# Side-chain swaps in a nanobody against an LpdD-like protein

The starting design is a 122-residue nanobody that sits across a largely helical face of its target, an LpdD-like chaperone-like domain-containing protein from Bacillota. Every structure and binding outcome here is computed, not measured.

Target: MINLIEKQIVLLDRIVQVSVCRTECGIQVLIAGGDRSHIGAVSIVDEKSNLISHVFEGHKDHVISDRWAVKLYERFLVPVVVSAGIHYDKITPDGIKTVIEEIEKLLEEVMAYE

Starting nanobody: QLQLVESGGGLVQAGGSLRLSCTASGFISSLGWFRQGPGKEREFVASIIWSDGETYYADSVKGRFTISRDNAKNTLYLQMNSLKSEDTAVYYCATIFVSYWEDELFYIIDYWGKGTRVTVSS

Co-folded model of the target and the binder:
């Protein structure tokens, strides 16, 4: 059985979407949005509790993808893969803090599912 | 269960050196050091990515402090050289998610250790 959770928010006047695909033995997550979608980072927590991350050229999304992978693994105890790519053309440090805070709120919502 | 145990704090004269250790169990993310000086807020010192060893430092400690790890012992180290009175603080080990975004350092902390006190006398 595959369960799909979709969440969409307006964040700094742009859409950010989170898709969570839960299977019997794993979770796959896509986080995308801002001015342009891309692949910024991919993070995996495997069945041995190892965090493996890859950051794509010029992108820094792994604070988000690492966080989601670890927290979802801790919550649901299955392997997790997270792809995150949120880009804003001209973002300030305060804007980045807002992105991280709002994405953290979405994580808490997903972790609350049964 | 997650446990973070710091050690190695003490009294040292300015210009001296001290090495802190943090033994960790049950963590998945990376580890880092923070400190809180008298009357100040807790601030980032250094972090290391557990899987590949990439390091991050606060500007105030670059060139003087070295963070390292021993994966076999699940132990984080902070070598502090050329100590100044401004380095006097309680030093905390923490689990951390860290990256640079547009040359700015961003991090999220999950768990803190109890801390180890470092006093640098003049």
């Amino acid at each position: 059985m595959i369960n799909l959770i979709e969440k969409q928010i307006v964040l700094l006047d742009r859409i950010v979407q989170v898709s969570v695909c839960r299977t019997e033995c794993g979770i796959q997550v896509l986080i995308a949005g801002g001015d342009r979608s891309h692949i910024g980072a991919v993070s995996i927590v495997d069945e041995k509790s190892n965090l493996i991350s890859h950051v794509f050229e010029g992108h820094k999304d792994h604070v988000i993808s690492d966080r989601w992978a670890v927290k979802l693994y801790e919550r649901f105890l299955v392997p997790v893969v997270v792809s995150a790519g949120i880009h804003y053309d001209k973002i300030t440090p305060d804007g980045i803090k807002t992105v991280i805070e709002e994405i953290e709120k979405l994580l808490e919502e997903v972790m609350a599912y049964e | 269960q997650l446990q973070l145990v710091e050690s190695g704090g003490g009294l040292v004269q300015a210009g001296g050196s001290l090495r802190l250790s943090c033994t960790a169990s049950g963590f998945i993310s990376s580890l880092g050091w923070f400190r809180q000086g008298p009357g100040k807020e807790r601030e980032f010192v250094a972090s290391i990515i557990w899987s590949d060893g990439e390091t991050y430092y606060a500007d105030s400690v670059k060139g003087r402090f070295t963070i390292s790890r021993d994966n076999a012992k699940n132990t984080l180290y902070l070598q502090m050289n050329s100590l100044k009175s401004e380095d006097t603080a309680v030093y905390y080990c923490a689990t951390i998610f860290v990256s640079y975004w547009e040359d700015e350092l961003f991090y999220i902390i999950d768990y803190w250790g109890k801390g180890t006190r470092v006093t640098v006398s003049s």

Binder I28 rests against target V45, S49, V70 and Y73. Most other contacts come from the nanobody's long third binding loop, where F97, W101, F106 and I108 supply nonpolar packing and D110 forms salt bridges. Residues are numbered sequentially along each chain, not by an antibody scheme.

Each step makes one swap in the template, meaning the best nanobody so far.

## 1. Position 97

Is F to R at position 97 predicted to help binding, hinder it, or neither? It is a major hindrance.

The F97 ring lies against target D66, R67 and V70, and with arginine the binder has no reliable placement. Arginine might pair with D66, but it probably sacrifices packing while bringing a positive charge near R67.

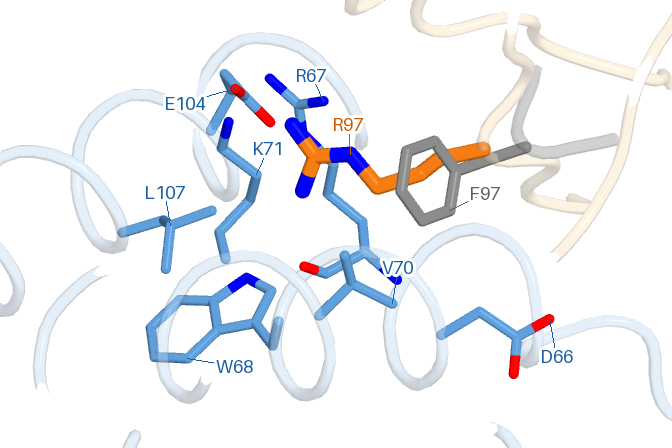
F to R at position 97 is overlaid on the template's pose, with the old side chain gray, the new one orange, and target residues including D66, R67 and V70 blue. Throughout, dashed lines are the polar contacts of just the one model drawn; the text goes by what most predictions agree on, which may be fewer bonds.

## 2. Position 97

Does F to W at position 97 loosen the binder's predicted hold? Yes, severely.

Tryptophan keeps an aromatic surface for target D66, R67 and V70, yet no dependable complex emerges. Its larger ring system may not fit where phenylalanine does.

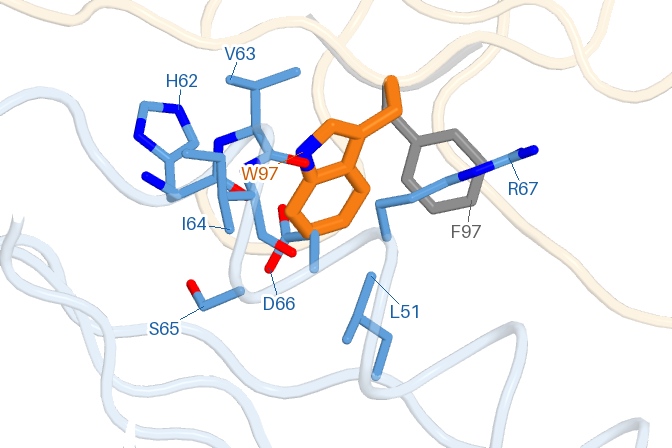
F to W at position 97 is overlaid on the template's pose near target H62, D66 and R67.

## 3. Position 28

Does I to V at position 28 reduce predicted binding? Yes, sharply.

Valine is only one carbon smaller than the isoleucine that meets target V45, S49, V70 and Y73, but the binder's position becomes uncertain. This largely nonpolar patch seems to need isoleucine's full reach.

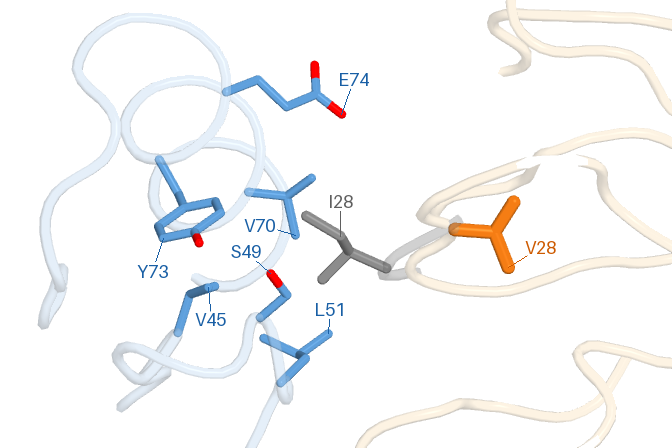
I to V at position 28 is shown with target V45, S49, V70 and Y73.

## 4. Position 110

Does D to L at position 110 gain or lose predicted affinity relative to the template? It loses a great deal.

D110 forms salt bridges with target R67 and K71, and the leucine variant has no convincing docked arrangement. Removing the charge should ease repulsion from nearby target E74, but losing the bridges probably costs more.

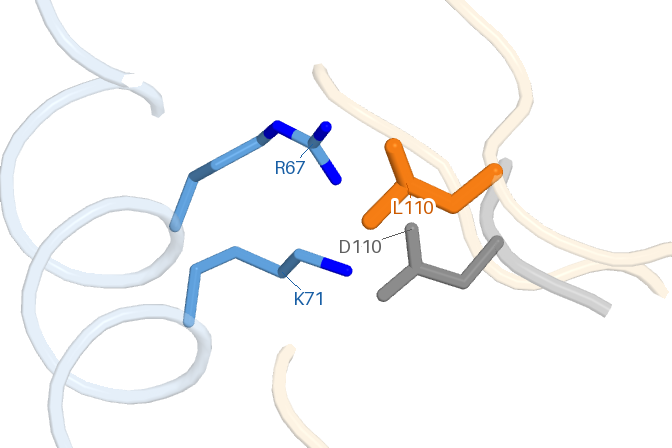
D to L at position 110 is shown with target R67 and K71.

## 5. Position 110

What is the computed verdict on D to W at position 110: help, hindrance, or neither? It is a serious hindrance.

The binder cannot be placed with confidence. Tryptophan can stack against positive side chains, but that apparently cannot replace aspartate's charge pairing with target R67 and K71.

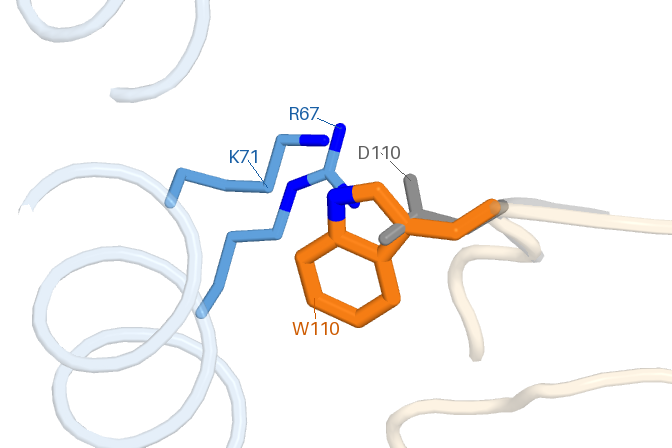
D to W at position 110 is overlaid on the template's pose beside target R67 and K71.

## 6. Position 110

Does D to E at position 110 weaken the modelled grip? Yes, greatly.

Glutamate keeps the negative charge, yet the pose becomes unreliable. Its extra carbon may misalign the acid with target R67 and K71 or push it toward target E74, so length appears to matter alongside charge.

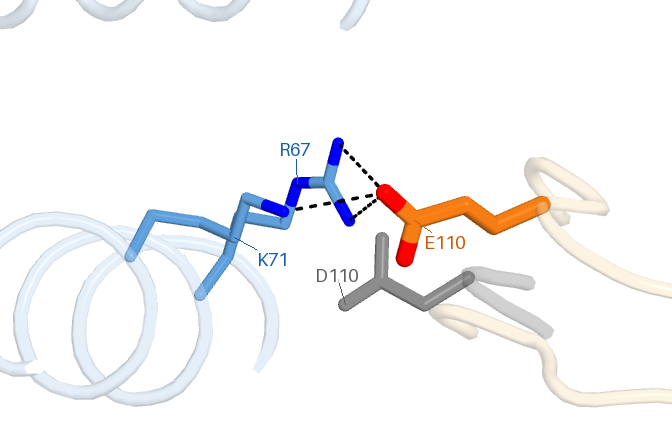
D to E at position 110 appears beside target R67 and K71.

## 7. Position 108

Does I to W at position 108 reduce predicted binding? Yes, it does.

Tryptophan retains isoleucine's contacts with target V63, R67 and I100 and adds target E104, but the binder shifts. Binder F27 now meets target S49 and V70, and binder W101 reaches target V63, while binder I28 leaves target V45, S49 and V70. The added bulk seems to pry a distant anchor loose.

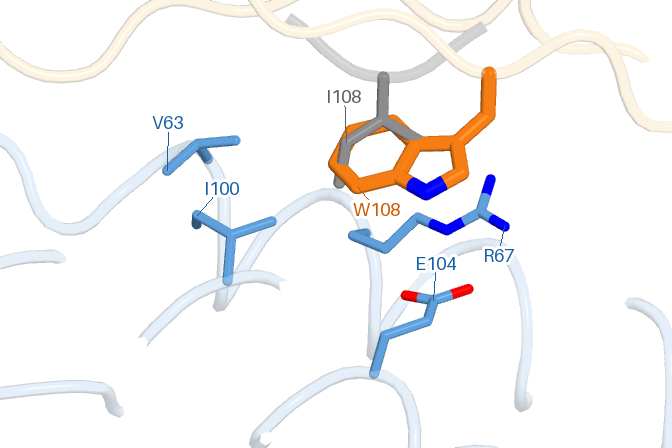
I to W at position 108 is shown with target V63, R67, I100 and E104.

## 8. Position 97

Does expected affinity rise or fall with F to M at position 97? It falls steeply.

Methionine is nonpolar and flexible, but gives no trustworthy pose. Together with steps 1 and 2, this suggests that target D66, R67 and V70 suit a flat ring of phenylalanine's size.

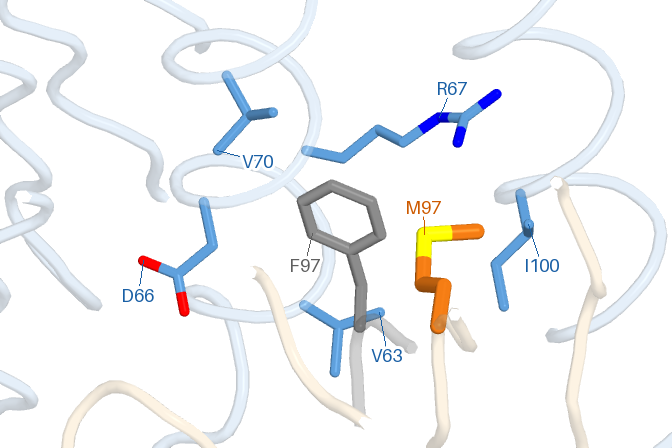
F to M at position 97 appears among target V63, D66, R67 and V70.

## 9. Position 101

Is W to Y at position 101 a predicted help, a hindrance, or neither? It is a large hindrance.

W101 presses against target K60 and I96, and with tyrosine the docking is uncertain. The smaller, more polar side chain may cover too little of I96 and the lysine's carbon chain.

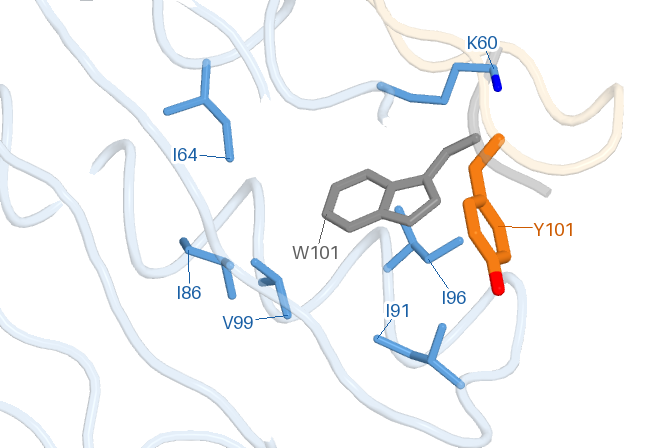
W to Y at position 101 is overlaid on the template's pose near target K60, I91 and I96.

## 10. Position 49

Does I to R at position 49 loosen the predicted hold? No, the hold becomes firmer.

Binder I49 has no consistent partner on the target, whereas arginine hydrogen-bonds to target H62. Its length and polar tip plausibly bridge a gap that isoleucine cannot. Binder E102 also gains contact with target I96. R49 joins the template.

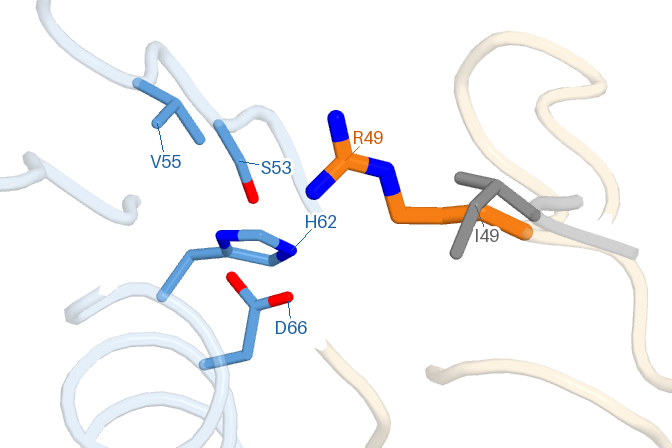
I to R at position 49 is shown with target S53, V55, H62 and D66.

## 11. Position 28

Does I to E at position 28 reduce computed binding? Yes, by a wide margin.

Isoleucine's fit against target V45, S49, V70 and Y73 gives way to an uncertain pose. Burying a charge there is probably costly, and nearby target E74 may repel it.

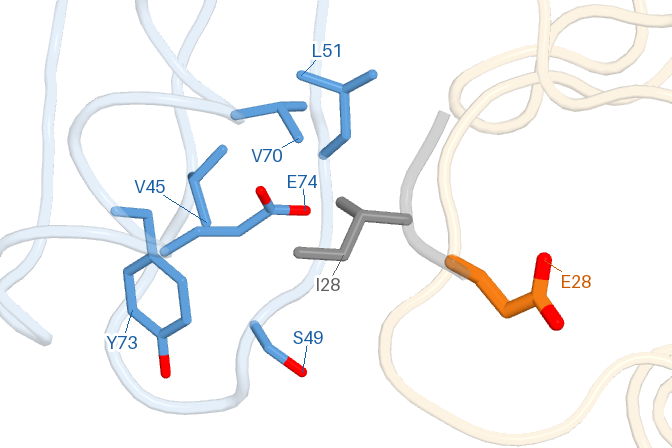
I to E at position 28 appears with target V45, V70, Y73 and E74.

## 12. Position 28

Compared with the template, does I to S at position 28 gain or lose predicted affinity? It loses heavily.

No credible placement emerges. Small, polar serine likely leaves target V45, V70 and Y73 poorly covered. All the replacements tried here offer less nonpolar surface than isoleucine.

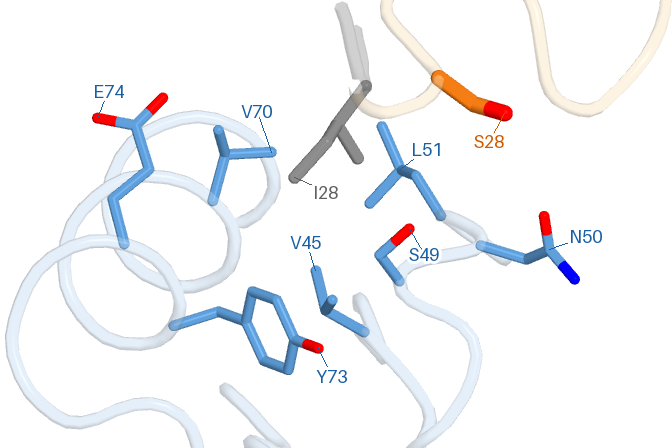
I to S at position 28 is shown with target V45, S49, V70 and Y73.

## 13. Position 98

Is V to I at position 98 expected to help binding, hinder it, or neither? It helps.

Both residues make a backbone hydrogen bond to target H62. Binder D110 no longer sits close to the like charge of target E74, which may ease repulsion, but the contacts at position 98 do not explain the gain. The template now carries R49 and I98.

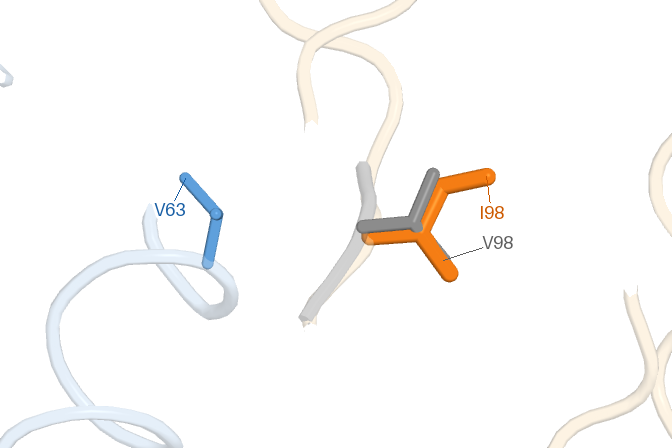
V to I at position 98 appears beside target V63.

## 14. Position 99

Does S to G at position 99 weaken the modelled grip? No, it tightens it.

Serine hydrogen-bonds to the backbone of target K60 and leans on target H62, while glycine only grazes target H62 and V63. Elsewhere, binder W101 trades target I64 for I91, binder F106 trades target P93 for K60, and binder E104 replaces binder E102 against target I96. Glycine's backbone freedom may let the loop settle better, outweighing the lost bond. G99 is carried forward.

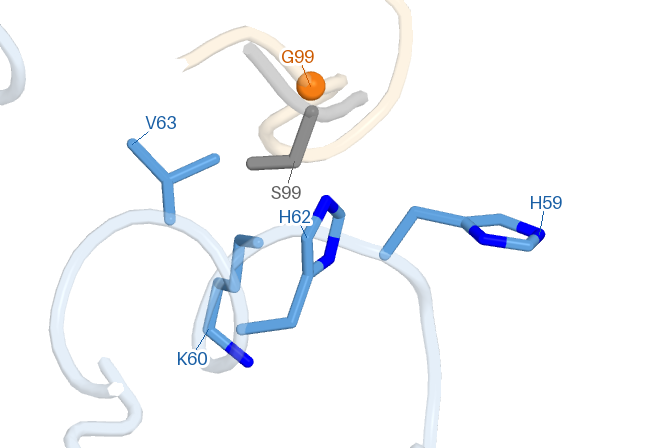
S to G at position 99 is shown with target H59, K60, H62 and V63.

## 15. Position 49

Does R to N at position 49 reduce predicted binding? Yes, it reduces it.

R49 both hydrogen-bonds to target H62 and rests against it, whereas asparagine makes no lasting contact. It is polar but probably too short, so the template keeps arginine.

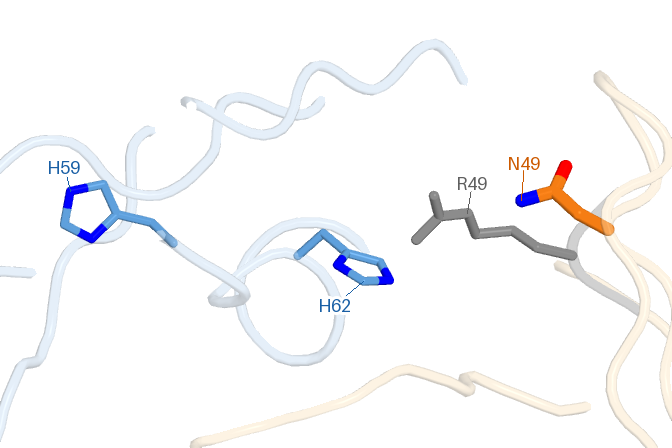
R to N at position 49 appears with target H59 and H62.

## 16. Position 98

Does I to V at position 98 gain or lose computed affinity? It loses a great deal.

In this template I98 only brushes target H62 and V63. Valine restores the backbone hydrogen bond to H62, but binder I28 loses target S49 and binder I108 loses target E104. Isoleucine may help seat the binder indirectly, though these small changes hardly explain so large a drop. I98 stays.

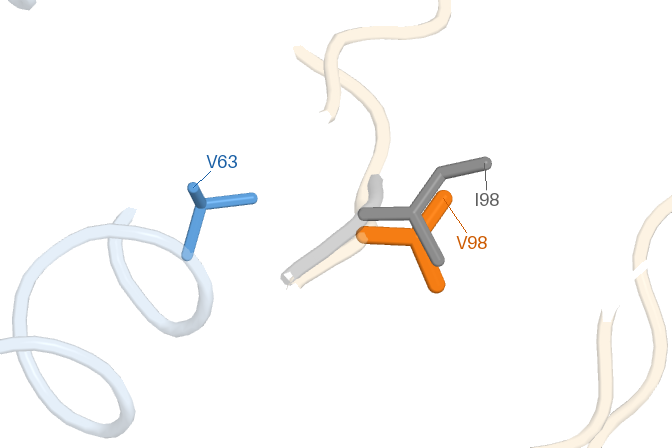
I to V at position 98 is shown beside target V63.

## The final design

The best design comes from step 14 and combines I to R at position 49, V to I at position 98 and S to G at position 99. It is predicted to bind far better than the start, with a confidently modelled interface.

Final nanobody: QLQLVESGGGLVQAGGSLRLSCTASGFISSLGWFRQGPGKEREFVASIRWSDGETYYADSVKGRFTISRDNAKNTLYLQMNSLKSEDTAVYYCATIFIGYWEDELFYIIDYWGKGTRVTVSS

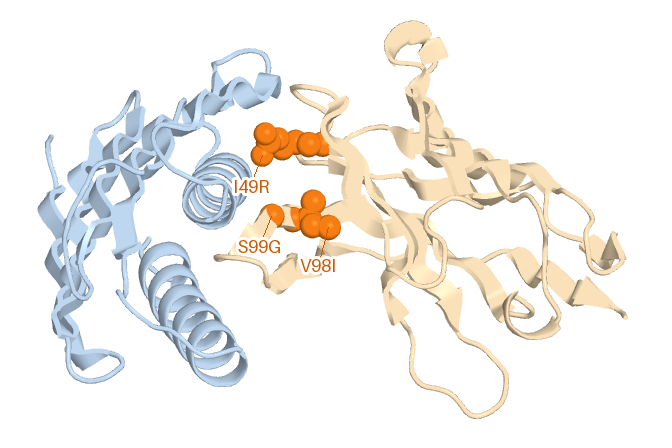
The whole final complex shows the target in pale blue and the binder in pale orange, with side chains that differ from the start as orange spheres.

## What this target wants

The predictions favor closely fitted nonpolar anchors: isoleucine at binder position 28 against target V45, V70 and Y73, phenylalanine at 97 against target D66, R67 and V70, tryptophan at 101 against target K60, I91, I96 and V99, and isoleucine at 108 against target R67, I100 and E104. Binder F106 also covers target K60, V63, I96 and I100, though no swap tests it.

For polar contacts, they favor a long arginine at 49 to reach target H62, and a short aspartate at 110 to pair with target R67 and K71, even though target E74 is again close by in the final design. Within the loop they favor isoleucine at 98 and glycine at 99, probably for their effect on its shape. Next to these, binder Y100 forms a backbone-to-backbone hydrogen bond with target K60.

The predictions argue against shrinking or charging position 28, replacing the rings at 97 and 101, adding bulk at 108, and neutralizing or lengthening 110. Even conservative swaps at the anchors fare badly, while the predicted gains come from reaching a nearby polar partner and adjusting the loop between the anchors.